Engineer: The target is an HTH merR-type domain-containing protein from Meiothermus.

Target sequence: MPARTIAEERRRLLDYGMTPEEVEIWLALGKVAGTLLKLPTLHPNEQEETVRDIHNLQNRLLARVGLRALGWGQ

Starting nanobody, numbered sequentially: QVQLVESGGGLVQAGGSLRLSCVVSGSISSDYAAGWYRQAPGKQRELVAAIAGGNITKYVDSVKGRFTISKDNAKKTVYLQMNSLKPEDTADYFCNLVVLGKRGENVWGQGTQVTVSS

Analyst: All structures and binding outcomes here are computed by a model rather than measured.

Engineer: The first trial is D31A+A52I. The binder's D31, in CDR1, rests against the target's Y16, and its A52, in CDR2, meets the target's A63, G66 and L67. What happens?

Analyst: It ranks far lower, and the model cannot place the binder reliably. A branched isoleucine may be too large so close to the target helix, though the loss of aspartate could also contribute.

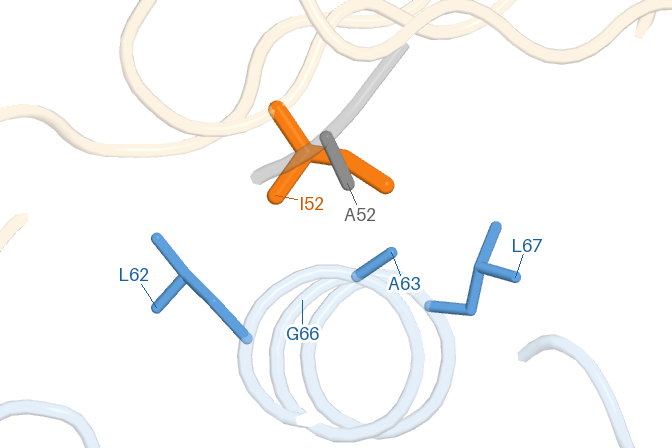
A52I is shown near the target's L62, A63, G66 and L67, with the old side chain gray, the new one orange and target residues blue. Only one of the repeated predictions is pictured each time, with dashes for its possible hydrogen bonds; a bond that most other predictions lack is treated as absent in the text.

Engineer: What about G101Y in CDR3, where the glycine only grazes the target's D15 and Y16?

Analyst: The ranking is essentially unchanged. Tyrosine merely brushes D15, so its ring seems to find little surface to cover. The starting design remains the parent sequence.

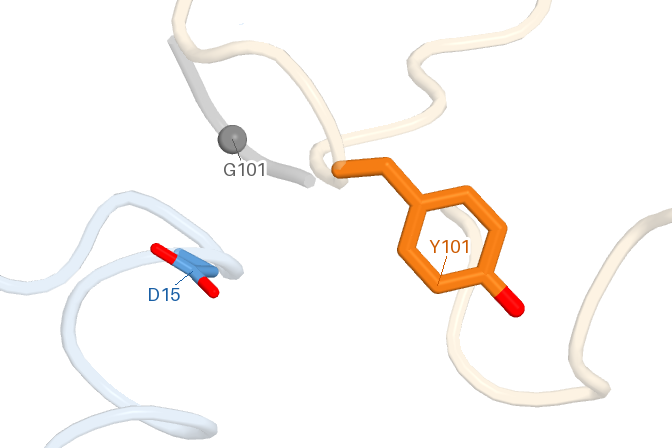
G101Y is shown by the target's D15, with the old binder laid onto the new pose.

Engineer: And A52S alone, changing the alanine that faces the target's A63, G66 and L67?

Analyst: That ranks lower, with no dependable binding pose. Serine is only slightly larger but polar, and its hydroxyl may be costly to bury against this nonpolar patch.

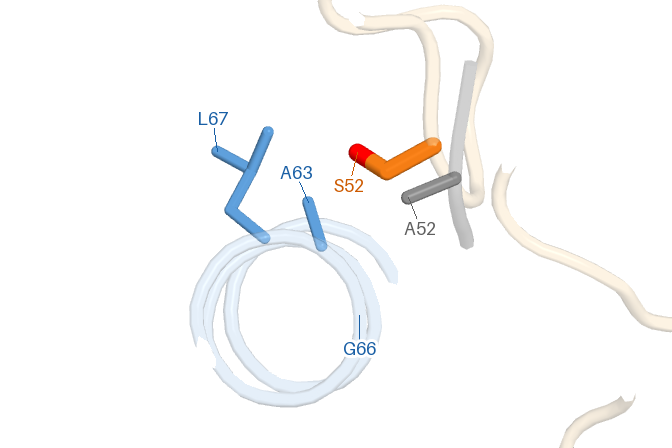
A52S is shown with the target's A63, G66 and L67.

Engineer: Next is I56T+V98L. I56 in CDR2 lies against the target's R60 and A63, and V98 in CDR3 against its A69 and L70.

Analyst: The pair ranks level with the parent sequence and is not kept. T56 retains only A63, L98 trades L70 for Y16, and the binder's L100 picks up the target's R12. Gains and losses may cancel.

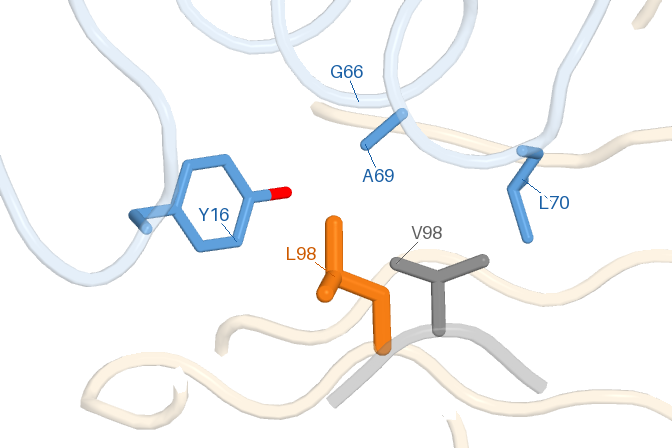
V98L is shown among the target's Y16, G66, A69 and L70.

Engineer: How does A34M+G53V fare? A34 in CDR1 hardly reaches the target's L70, and G53 in CDR2 skims its N59, L62 and A63.

Analyst: It ranks higher and becomes the parent sequence. V53 settles against N59 and L62, while M34 stays marginal to L70. The binder's L100 also gains the target's V65, and its K102 gains D15. Valine plausibly fills a gap beside the helix, and methionine may support the nanobody's core, but their contributions cannot be separated.

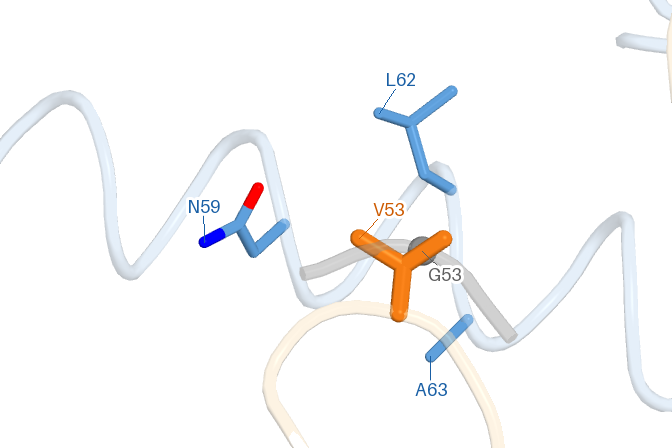
G53V is shown beside the target's N59, L62 and A63.

Engineer: Now Y59M+L100H. The binder's Y59, in CDR2, has only a glancing contact with the target's W72, while L100 in CDR3 covers its Y16 and V65.

Analyst: This one ranks lower. M59 remains peripheral, and H100 scarcely reaches Y16. The binder's D31 gains a salt bridge to R12 but loses a hydrogen bond to Y16, and K102 leaves D15. Replacing leucine with a more polar ring on a hydrophobic surface is a likely cost, although Y59M may share the blame.

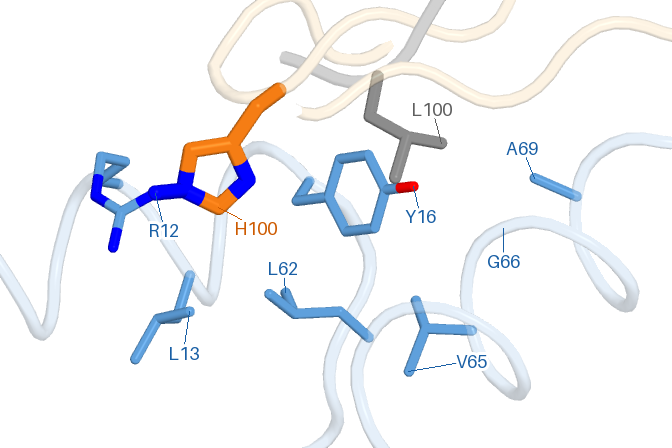
L100H is shown with target residues including Y16, L62, V65 and G66.

Engineer: What of A33Q+I56L? A33 in CDR1 sits against the target's G66 and L70, and I56 against its R60 and A63.

Analyst: The design ranks far lower, and no trustworthy pose emerges. Because G66 has no side chain, the binder can approach the helix closely there, perhaps leaving no room for glutamine. The effect of I56L is not isolated.

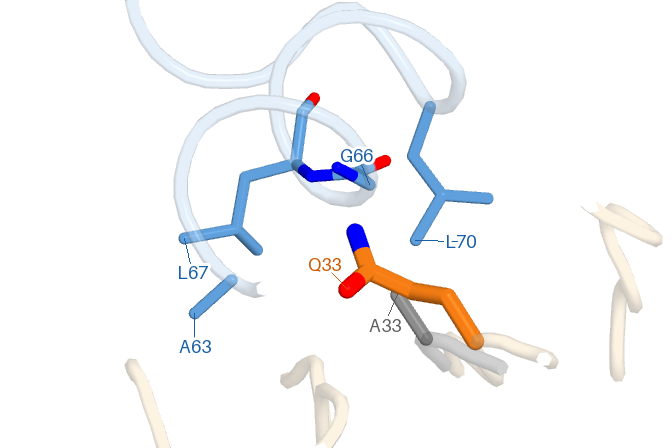
A33Q is shown facing the target's A63, G66, L67 and L70.

Engineer: Then N106R, at a CDR3 position with no consistent target contact?

Analyst: It ranks about the same, so it is not carried forward. Arginine reaches the backbone of the target's A69 and forms a hydrogen bond. Such a bond may gain little when it competes with water and restrains a flexible side chain.

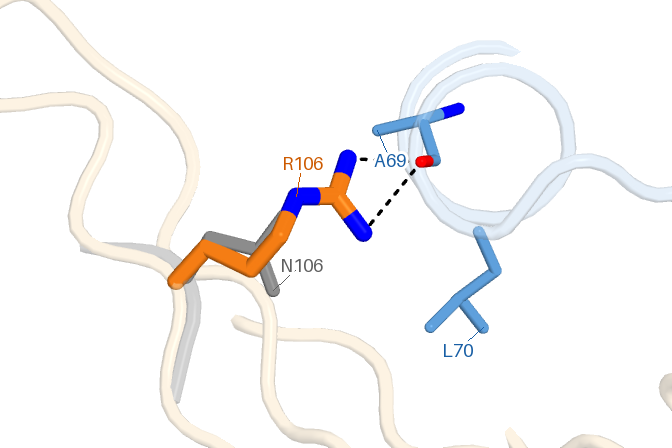
N106R is shown near the target's A69 and L70.

Engineer: G54S changes a CDR2 glycine that lightly touches the target's N59. Where does that land?

Analyst: Level with the parent sequence, which stays. S54 lies against N59 and hydrogen-bonds to it, but V53 loses that residue. L100 shifts from the target's V65 to G66, and the binder's A50 meets W72. This looks like an exchange of contacts without net benefit.

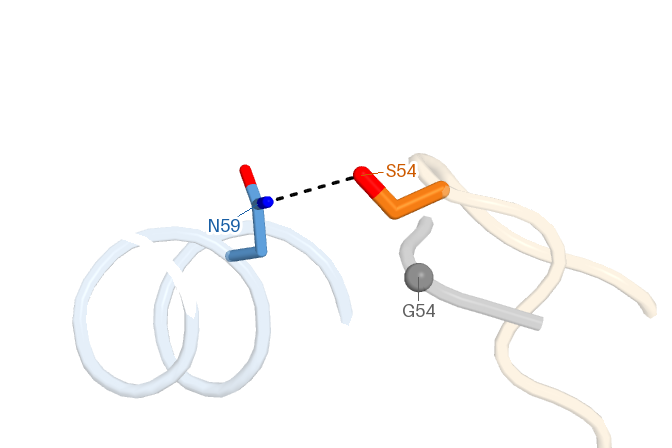
G54S is shown next to the target's N59.

Engineer: Consider A33S+G35S, both in CDR1. A33 contacts the target's G66 and L70, and G35 just brushes L70.

Analyst: Together they rank far lower. S33 keeps both contacts, while S35 presses against L70 and hydrogen-bonds to W72. The binder's A50 gains W72 and L100 gains G66, but its framework L47 loses L70. The contacts alone do not explain so large a drop; burying two hydroxyls around a leucine may be the cost.

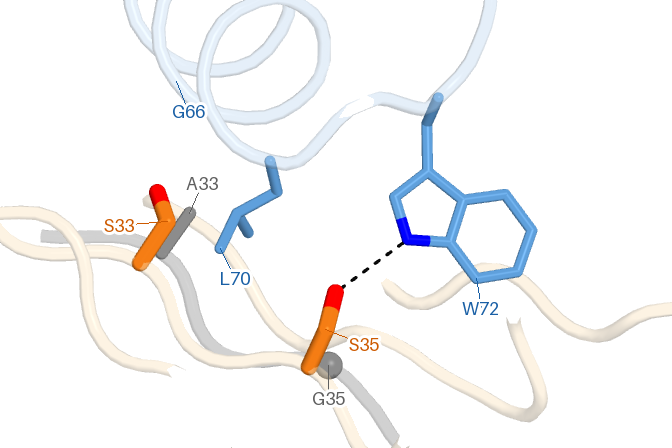
A33S+G35S is shown with the target's G66, L70 and W72.

Engineer: And G35Y by itself, at that glycine on the fringe of the target's L70?

Analyst: It ranks far lower, and the model finds no convincing arrangement for the complex. Glycine probably leaves space that L70 needs, which would fit the serine result too. Sparse contact need not mean spare room.

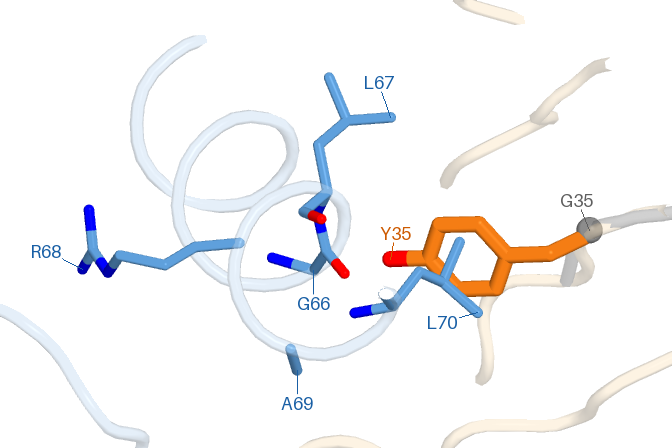
G35Y is shown near the target's G66 through L70, with the variant laid onto the earlier design's pose.

Engineer: Next comes D31P. In the parent sequence, D31 leans on the target's Y16 and hydrogen-bonds to it, including through the backbone.

Analyst: Proline ranks higher, and this design is the new parent sequence. The hydrogen bonds disappear, but P31 nestles against both Y16 and L62, and L100 adds the target's G66. Its nonpolar ring probably suits these aromatic and aliphatic neighbors, and it may also stiffen CDR1 in a useful shape.

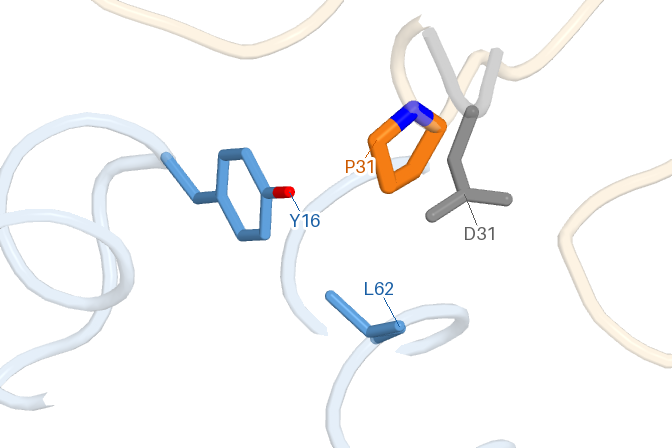
D31P is shown against the target's Y16 and L62.

Engineer: What does A52S+G54V do? A52 now contacts the target's A63 and L67, and G54 grazes its N59.

Analyst: The combination ranks lower. S52 keeps only A63, V54 takes over N59 from V53, and L100 loses V65. Serine at 52 also ranks lower alone, so it is a reasonable suspect, while valine's own effect remains uncertain.

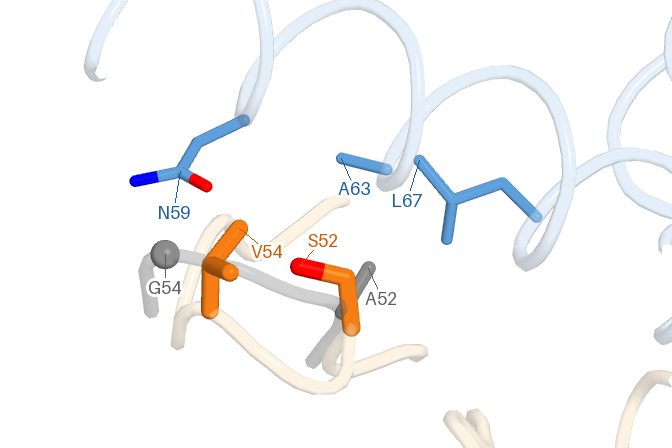
A52S+G54V is shown with the target's N59, A63 and L67.

Engineer: How about Y59S+L100Q? The binder's Y59 skims the target's W72, and L100 spans its Y16, V65 and G66.

Analyst: That ranks far lower. S59 still hardly meets W72, Q100 retains only Y16, and K102 loses D15. As with histidine, a more polar residue at 100 covers less of the target, suggesting that leucine matters. Both trials also remove Y59, however, so that tyrosine could matter too.

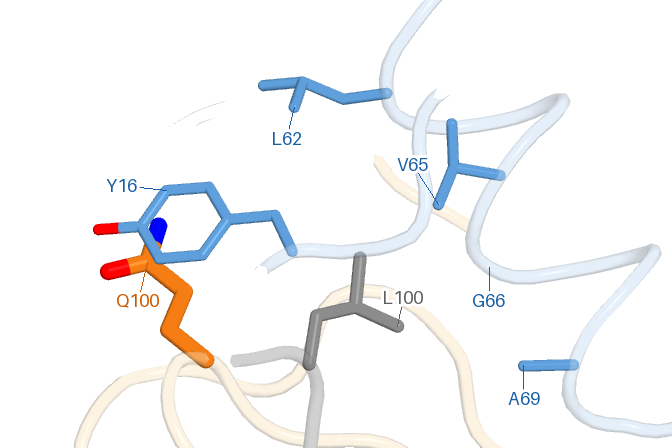
L100Q is shown among the target's Y16, L62, V65, G66 and A69.

Engineer: Now G54L+V98L, with G54 at the edge of the target's N59, and V98 against its A69 and L70.

Analyst: The variant ranks far lower. L54 reaches N59 and R60, L98 keeps valine's partners, and V53 gains A63, though L100 loses V65. These contacts offer no clear explanation. Since V98L appears in an earlier pair that ranks level, bulk at 54 may be straining the loop, but the backgrounds differ.

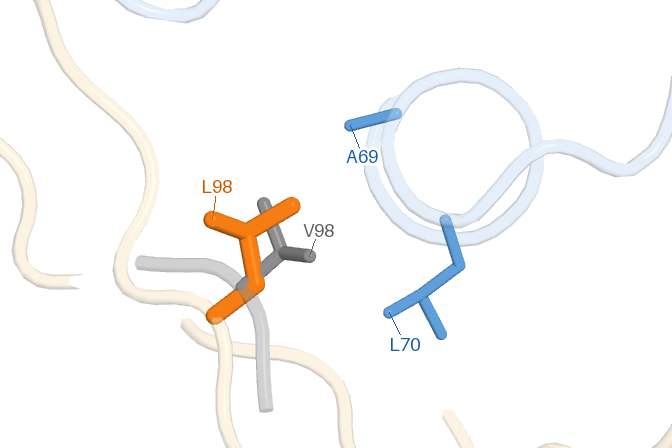
V98L is shown beside the target's A69 and L70.

Engineer: Take P31L+K58R. P31 touches the target's Y16 and L62, and K58 in CDR2 lies along its L67 and W72.

Analyst: It ranks lower than the parent sequence. R58 preserves lysine's contacts, but L31 loses L62, and L100 comes away from Y16 and G66. Proline's compact, rigid shape may count for more than hydrophobicity alone, though arginine is not cleared.

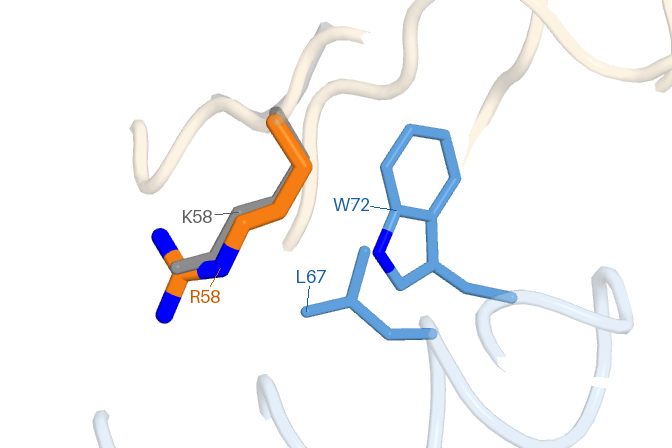
K58R is shown alongside the target's L67 and W72.

Engineer: And M34K, where methionine makes only faint contact with the target's L70?

Analyst: Lysine ranks lower, with the same faint contact, so the interface does not explain it. This position usually points into a nanobody's core, where a charge could unsettle CDR1.

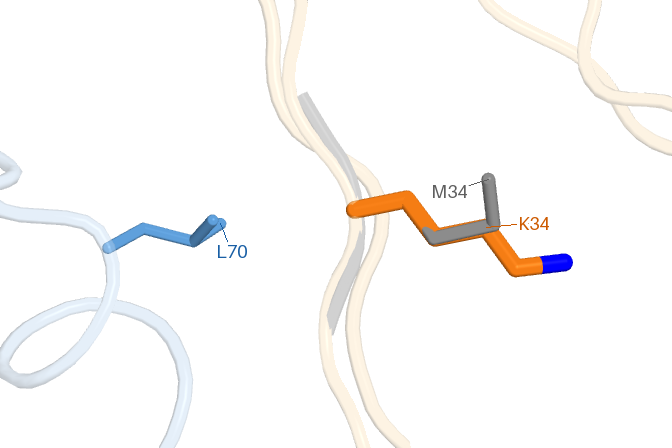
M34K is shown near the target's L70.

Engineer: Which design is best overall?

Analyst: The one carrying D31P+A34M+G53V. It ranks far higher than the start, and its predicted interface is moderately confident.

Final sequence: QVQLVESGGGLVQAGGSLRLSCVVSGSISSPYAMGWYRQAPGKQRELVAAIAVGNITKYVDSVKGRFTISKDNAKKTVYLQMNSLKPEDTADYFCNLVVLGKRGENVWGQGTQVTVSS

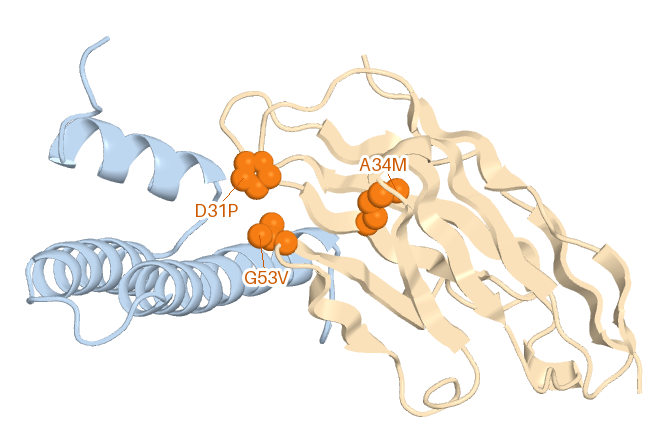
The final complex is shown with the target pale blue, the binder pale orange and side chains that differ from the start as orange spheres.

Engineer: What does this target want from a binder?

Analyst: The predictions favor a close, largely nonpolar fit along the target's helical stretch from N59 to L70, extending to Y16 and the loop residue W72. Where the binder approaches A63, G66, L67 and L70, they favor small residues: alanine at 33 and 52, and glycine at 35. Around the target's Y16, L62 and V65, they favor proline at 31 and, on evidence from paired substitutions, valine at 53 and leucine at 100. Methionine is preferred to lysine at 34.

The rest of the modelled interface has the binder's I56 against R60 and A63, V98 against A69 and L70, and K102 beside D15. Its L47, K58 and V60 surround W72, and Y37 hydrogen-bonds to the backbone of L70, although positions 37, 47, 60 and 102 are untested.

The predictions argue against bulk or polarity at 33, 35 and 52, a charge at 34, and, less certainly, polar residues at 100 or large ones at 54. Extra hydrogen bonds at the rim bring no predicted gain in binding.